A binder for this site on FliS, a flagellar export chaperone from Gemmataceae, has to cover the nonpolar side chains of several helices while accommodating the charged groups and the loop tryptophan that lie among them. All structures and binding effects described here come from computation, and none has been measured in a laboratory.

The target sequence: MNPYRRYQQQSEPATGWTRMDLLLALYDKALERLDKAEAALQARDQAGAVTLLLKAQQIVMALAEGVRVEVNPEVNGNILRLYEYAAHELARADLEGVGNVRKVLRTLREGFEAVRAEGNAMERDGRLTPMSHAAVVAATA

The starting design, a 63-residue minibinder: SFLEAFLSFAGGDSDEMAFLRIFVSLGVAESEEEVDELAESFRLTPEETEELRRIFREVRRSR

Modelled complex:
């Protein structure tokens, strides 16, 4: 980190958490827990692996709870089914299940990362409030 | 599309604090400074900030 930047700004830091940052942080922590669980399984530490996989599953369930299916049933329904699949595969507590979930989470993370700049810009501009902001965006398009 | 899925996740309704409680309880926040940054970023009240700190400390203690 550049110490010069701290003295350049006398207001709050330029960086803060965005909602996209929260979402990507959930994926990164889940993937980290999968990597550690894989290492535990390879070392025949089943109890350690199960602990990590339960923690990864908790993240997947939190992601699933955040899905508003009624808002967009096709897109959000597909994502919810992927989270349900991932939760099921984590319960296997084996290397195949870990590999299957890793593929799902990497694919979803890549998709969200691809829209990261746009999502962050929408939040900075106050455009994330779907009911009122969506109406403003529609009027200006 | 992923932008539509993101907007569904990120909708600015009153459940934001409920999500932050879950986020911290899952051990994703790595330090108390990160909890304070979350509170500042989402403009939490002092009471809400204290609640997130309590959750963080509970998670850390149970490790």
């Amino acid at each position: 980190m550049n110490p010069y930047r701290r003295y350049q700004q006398q207001s709050e830091p330029a960086t803060g958490w965005t909602r996209m940052d929260l979402l990507l942080a959930l994926y990164d922590k889940a993937l980290e827990r999968l990597d550690k669980a894989e290492a535990a399984l390879q070392a025949r530490d089943q109890a350690g692996a199960v602990t990590l996989l339960l923690k990864a599953q908790q993240i997947v369930m939190a992601l699933a709870e955040g899905v508003r299916v009624e808002v967009n049933p096709e897109v959000n329904g597909n994502i919810l089914r992927l989270y349900e699949y991932a939760a099921h595969e984590l319960a296997r507590a084996d290397l195949e299940g870990v590999g299957n979930v890793r593929k799902v989470l990497r694919t979803l993370r890549e998709g969200f990362e691809a829209v990261r700049a746009e999502g962050n810009a929408m939040e900075r501009d106050g455009r994330l409030t779907p009911m009122s902001h969506a109406a403003v965006v529609a009027a200006t398009a | 599309s992923f932008l539509e899925a993101f907007l569904s996740f990120a909708g600015g309704d009153s459940d934001e604090m409920a999500f932050l409680r879950i986020f911290v309880s899952l051990g994703v926040a790595e330090s108390e400074e990160e909890v304070d940054e979350l509170a500042e970023s989402f403009r939490l009240t002092p009471e809400e900030t204290e609640e997130l700190r309590r959750i963080f400390r509970e998670v850390r203690r149970s490790r």

The binder's first helix lies against FliS Phe112, Val115 and Met122, its second covers FliS Leu22 and Leu26, and its third meets FliS Trp17. All three reach FliS Arg19. Each variant is made from and compared with the current lead, initially the starting design. Substituted residues always belong to the binder, and their contact partners to FliS.

S1E/D13Y/E37Y replaces Ser1, which grazes Val75, Asp13, which forms a salt bridge with Arg68, and Glu37, which hydrogen-bonds to Trp17. Predicted affinity falls sharply. Tyr13 bonds to the Ala62 backbone and touches Gly66, while Tyr37 rests on Gly16 and Trp17. These contacts probably fail to repay the loss of two polar interactions.

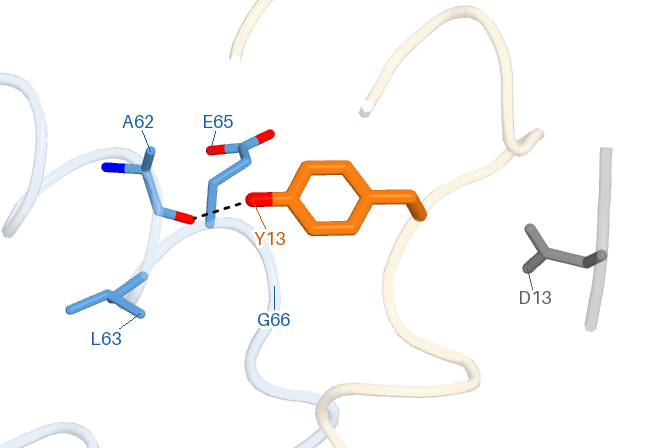
D13Y near FliS Ala62 and Gly66, with the old side chain gray, the new one orange and target residues blue. Only one of the repeated predictions is pictured each time, with dashes for its possible hydrogen bonds; the text follows the consensus of the predictions, so the two can differ.

In L7F/F19A/S41N, the original Leu7 touches Met122 and Leu128, Phe19 covers FliS Leu22 and Leu26, and Ser41 bonds to the Trp17 backbone. The variant ranks far worse. Phe7 and Asn41 keep the same partners, but Ala19 makes no lasting contact, so removing the ring from the two leucines is a likely cost.

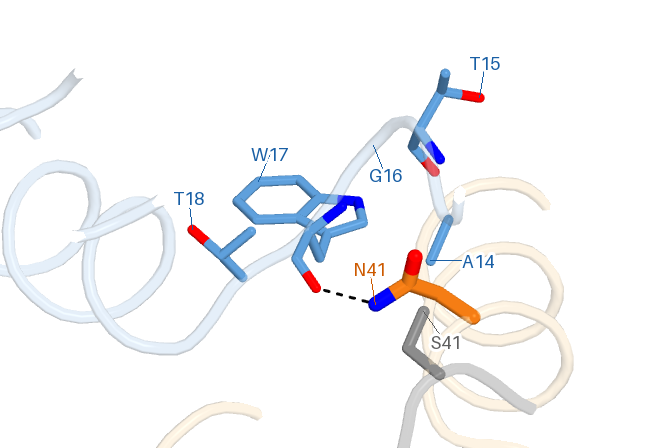
S41N beside FliS Gly16, Trp17 and Thr18.

L3V/G27D/E37M shortens Leu3, which lies on Val115, Glu118 and Met122, adds charge at loop Gly27 near Lys29 and Arg33, and replaces Glu37 at Trp17. It is predicted to bind much worse. Val3 and Asp27 keep their predecessors' neighbors, whereas Met37 touches Trp17 without the hydrogen bond. That loss, or reduced loop flexibility, may be responsible.

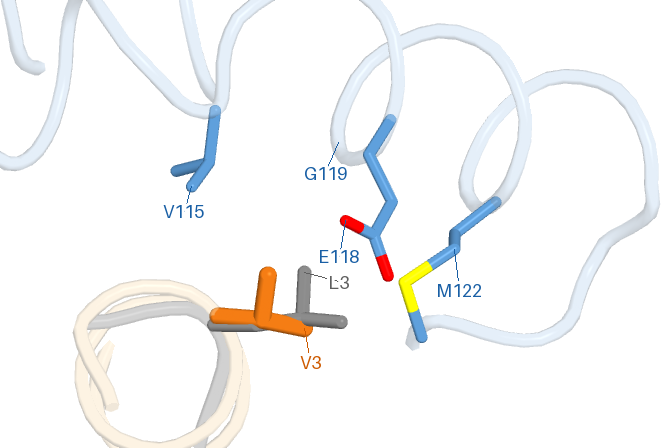
L3V with FliS Val115, Glu118 and Met122.

F2T/E34M alters Phe2, which contacts Leu108, Gly111, Phe112 and Val115, and Glu34, which leans on Trp17. Predicted affinity is about unchanged, and the variant is not kept. Met34 stays on Trp17, while Thr2 has no stable partner. Despite its broad contact, the ring near the binder's N-terminus seems dispensable, unless Met34 compensates.

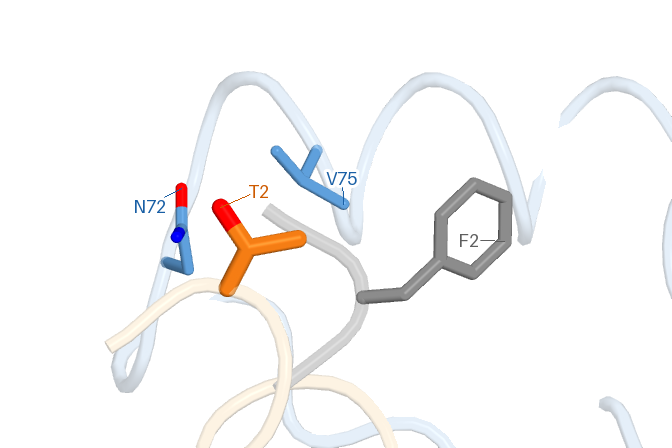
F2T with FliS Asn72 and Val75.

F2R/L7F puts a charge in place of that same ring and enlarges Leu7 against Met122 and Leu128. This pair ranks worse. The binder shifts, Arg2 retains only Val115, and Phe7 additionally reaches Met131. Either a charge on a nonpolar patch or extra bulk at position 7 could unsettle the first helix.

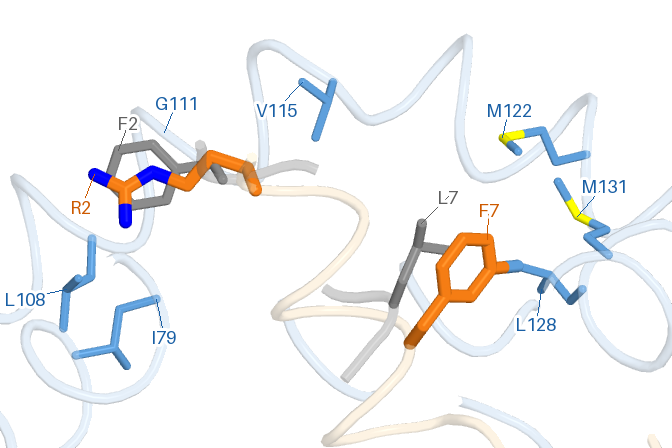
F2R/L7F among FliS Val115, Met122, Leu128 and Met131.

F9H/E16Y replaces Phe9, which sits on Leu23, and Glu16, the second helix's salt-bridge partner for Arg19. It is predicted to impair binding severely. No reliable bound structure emerges, so the new contacts are unknown. Losing the charge pair is a plausible cause, although the histidine may contribute.

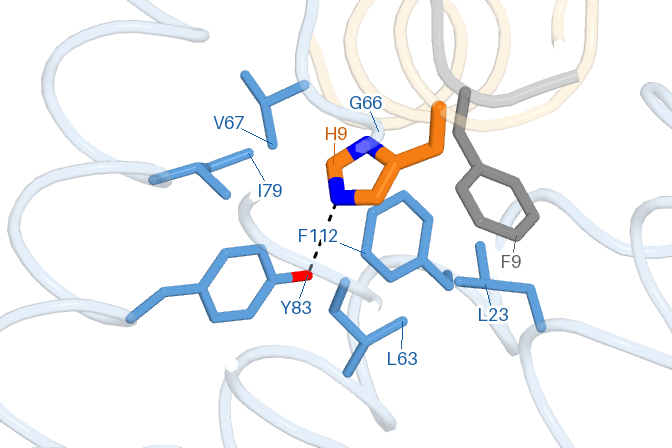
F9H near FliS Leu23, Leu63 and Val67.

V28L/E30D/S41W changes two loop residues, Val28 on Ala25 and Lys29 and Glu30 paired with Lys29, along with Ser41 at the Trp17 backbone. Predicted affinity decreases greatly, and the binder cannot be placed with confidence. Tryptophan may be too large where serine approaches the target's main chain, but this is conjecture.

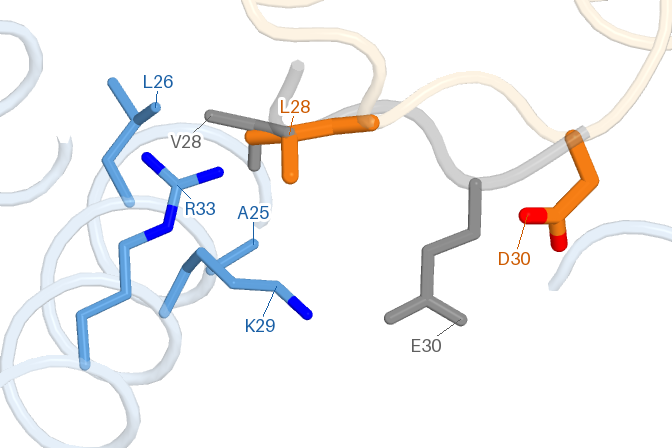
V28L/E30D near FliS Ala25, Lys29 and Arg33.

A5F/E16Y/F23I involves Ala5 against Phe112, Glu16 paired with Arg19, and Phe23 over FliS Leu22, Ala25 and Leu26. The result ranks far worse. Phe5 adds Val67, Asn76 and Ile79, Tyr16 trades the salt bridge for Met131, and Ile23 loses Ala25. The added nonpolar contact apparently cannot replace the second helix's original interactions, and may itself crowd the site.

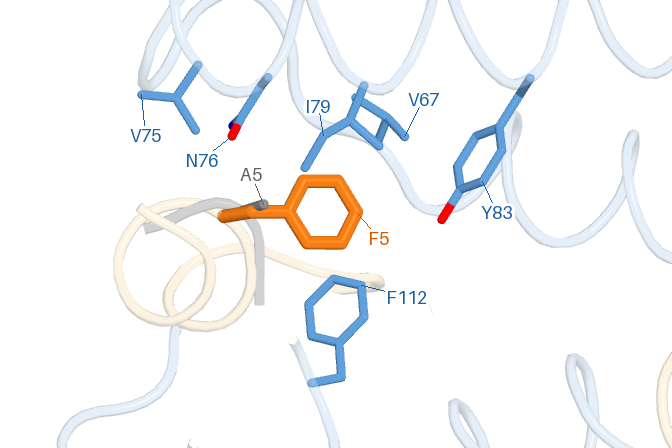
A5F among FliS Val67, Asn76, Ile79 and Phe112.

F2L/A5V/E30D keeps each residue's chemical class, trimming Phe2 on the patch around Phe112, enlarging Ala5 against Phe112 and shortening Glu30 opposite Lys29. Predicted affinity falls. Leu2 loses Leu108 and Val115, Val5 gains Ile79, and Asp30 preserves the salt bridge. Since F2T/E34M is tolerated, valine's bulk and poor helix propensity are suspects, though the contacts do not settle it.

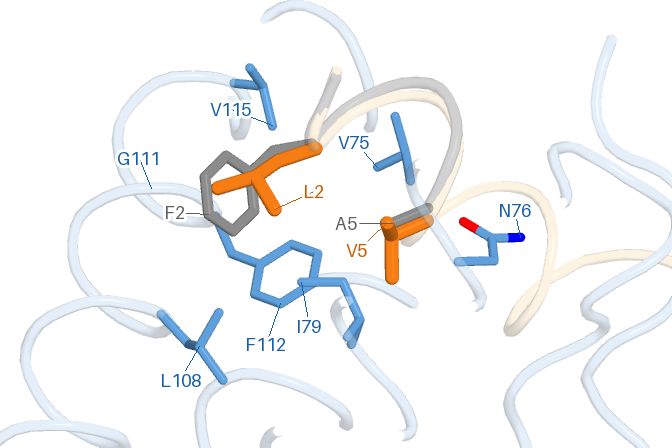
F2L/A5V with FliS Ile79, Gly111 and Phe112.

E16R/G27L/E30D reverses the charge facing Arg19, gives a side chain to Gly27 near Lys29 and Arg33, and shortens Glu30 at Lys29. The variant is predicted to bind far worse. In a shifted complex, Leu27 reaches FliS Leu26 and Gln58, and Asp30 adds bridges to Arg33 and Lys55 but approaches Glu32. Arg16 only brushes Arg19, and binder Phe19 and Phe23 lose contacts. Repulsion between the arginines could help displace the second helix.

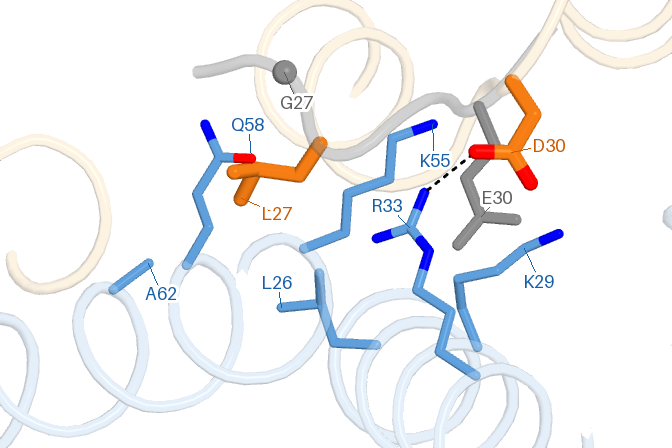
G27L/E30D with FliS Lys29, Arg33, Lys55 and Gln58.

S8A/E37K removes the Ser8 hydroxyl, which bonds to Asn76 and the Arg68 backbone, and the Glu37 carboxylate, which bonds to Trp17. It ranks worse. Ala8 now touches Val71 and Lys37 lies along Trp17. Neither forms a hydrogen bond to FliS, suggesting that at least one of the original polar groups is useful.

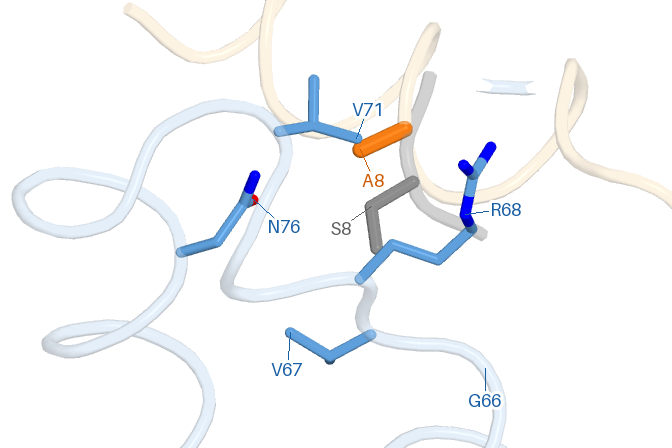
S8A beside FliS Arg68, Val71 and Asn76.

F9I/L38I/E40R changes Phe9 on Leu23, Leu38 on Trp17, and Glu40, which has no consistent partner. Predicted binding holds roughly level, leaving the starting design as the current lead. Ile9 moves to Val67, Ile38 spans Trp17 and Leu22, and Arg40 stays off the interface. Position 9 appears not to require an aromatic ring.

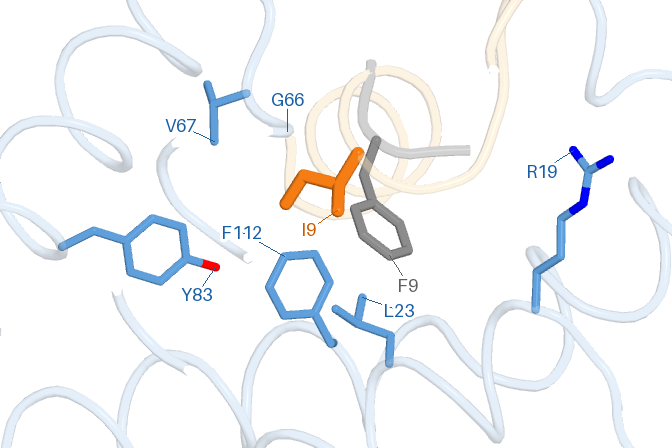
F9I near FliS Leu23 and Val67.

F19M/E37K/F42S replaces Phe19 over FliS Leu22 and Leu26, Glu37 at Trp17, and Phe42, which lies across Trp17, Arg19 and Leu22. Predicted affinity falls steeply. Met19 leaves the leucines for Arg19, Lys37 and Ser42 scarcely reach the target, and binder Ser41 loses its bond to the Trp17 backbone. The two rings probably help seat the second and third helices.

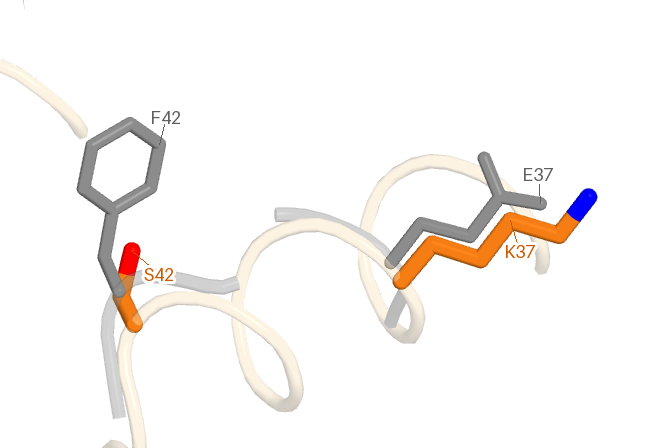
F42S/E37K, with no FliS residue near enough to be shown.

L3K/A5D introduces charges at Leu3, on Val115, Glu118 and Met122, and at Ala5, on Phe112. The pair is predicted to impair binding. Lys3 pairs with Glu123 and Asp5 bonds to Asn76, but the binder moves and both positions lose their former partners. The new polar interactions seem a poor exchange for nonpolar packing.

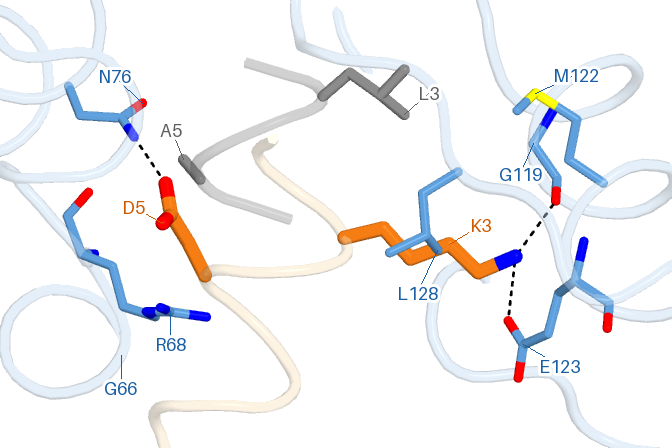
L3K/A5D with FliS Asn76, Glu123 and Leu128.

E4S/A10F/L38I changes Glu4, hydrogen-bonded to Asn72, Ala10, which touches Arg19 and bonds to it through its backbone, and Leu38 on Trp17. Predicted affinity rises, and this variant becomes the current lead. Ser4 and Ile38 keep those partners, while Phe10 covers Arg19 and Leu22 without the backbone bond. Binder Phe9 also gains Leu63 and Val67. Fuller packing at the end of the first helix is a reasonable explanation, although no substitution is tested alone.

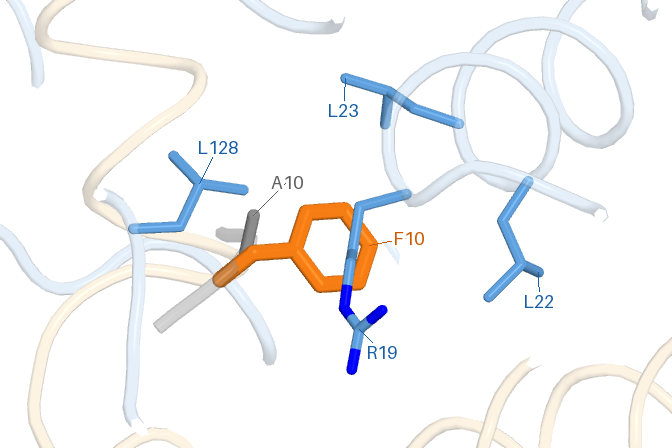
A10F beside FliS Arg19, Leu22 and Leu23.

E16D/E34T shortens both Glu16, paired with Arg19, and Glu34, resting on Trp17. It ranks better, and both substitutions are carried into the current lead. Asp16 keeps the salt bridge and Thr34 the tryptophan contact, while binder Gly12 loses a backbone hydrogen bond to Leu128. The contacts do not explain the gain, but shorter side chains may give up less freedom on binding.

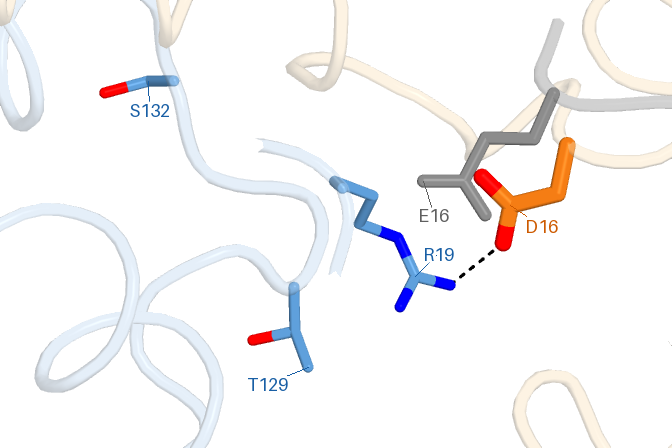
E16D with FliS Arg19, Thr129 and Ser132.

F9M/G12S alters Phe9, now against Leu23, Leu63, Gly66 and Val67, and loop Gly12, which skims Arg68 and Pro130. There is little change in predicted affinity, so the current lead stands. Met9 contacts Leu23, Gly66 and Phe112, and Ser12 remains peripheral. A flexible nonpolar chain seems able to stand in for the ring.

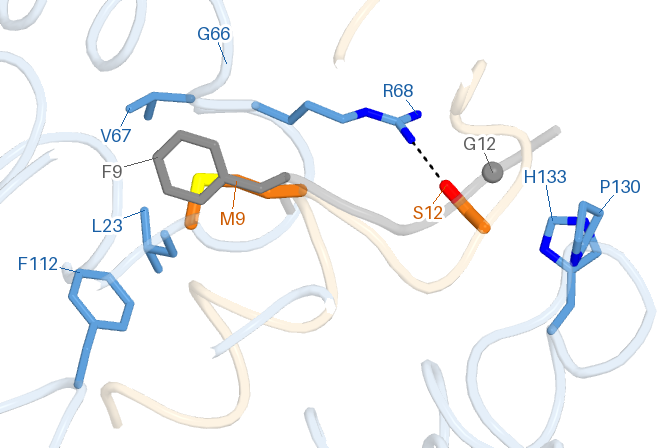
F9M/G12S near FliS Leu23, Gly66, Arg68 and Pro130.

F9Q/M17R/S62A puts an amide in the same Phe9 pocket and replaces Met17 and Ser62, neither of which regularly meets FliS. It ranks about the same and is not adopted. Gln9 retains only Gly66, and Arg17 and Ala62 find no partners. Binder Phe10 picks up Leu23 and binder Ser8 bonds to Asn76, which may offset the lost packing.

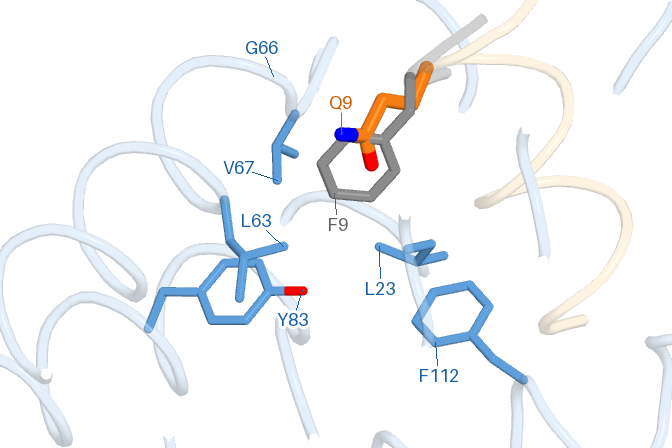
F9Q among FliS Leu23, Leu63, Gly66 and Val67.

A5L/F10G/L26F enlarges Ala5 against Phe112, removes the Phe10 ring from Arg19, and enlarges binder Leu26, which touches Gln58 and Ile59 and bonds through its backbone to Arg33. Predicted affinity decreases sharply. The modelled complex is too uncertain to assign contacts. Crowding at either enlarged position, or glycine's loss of packing and helix stability, could account for the result.

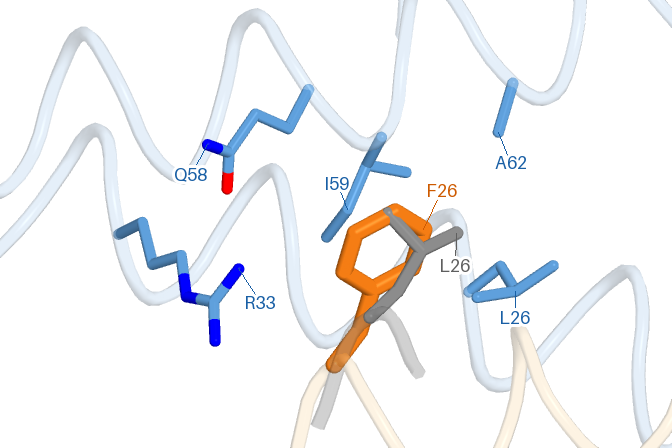
Binder L26F near FliS Arg33, Gln58 and Ile59.

The best design overall carries E4S/A10F/E16D/E34T/L38I. It has a confidently modelled interface and is predicted to bind far better than the starting design.

Its sequence: SFLSAFLSFFGGDSDDMAFLRIFVSLGVAESEETVDEIAESFRLTPEETEELRRIFREVRRSR

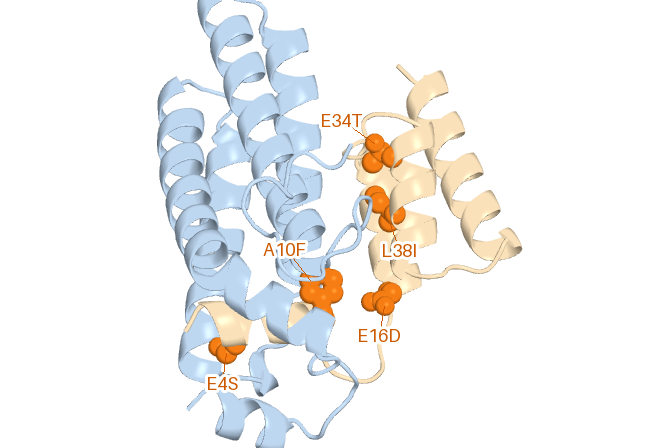
The final complex, with FliS pale blue, the binder pale orange and side chains that differ from the start as orange spheres.

For this target, the predictions favor aromatic cover around FliS Arg19, Leu22 and Leu26, supplied by binder Phe10, Phe19, Phe23 and Phe42, together with an acid at position 16 to pair with Arg19. At FliS Trp17, they favor hydrogen bonds from binder Glu37 and a small Ser41, backed by Thr34 and Ile38. Along the first helix, the preferred set is leucine at positions 3 and 7, alanine at 5 and serine at 4 and 8. Position 9 is more permissive, accepting isoleucine, methionine or glutamine, and position 2 accepts threonine.

Since substitutions are always combined, each preference is an inference. The predictions argue against stripping the central rings, removing the acids at 16 or 37, charging the first helix's nonpolar face and adding bulk at 5 or 41. They also give no support to altering binder loop positions 27, 28 and 30. New contacts are generally not expected to help when they displace the packing already in place.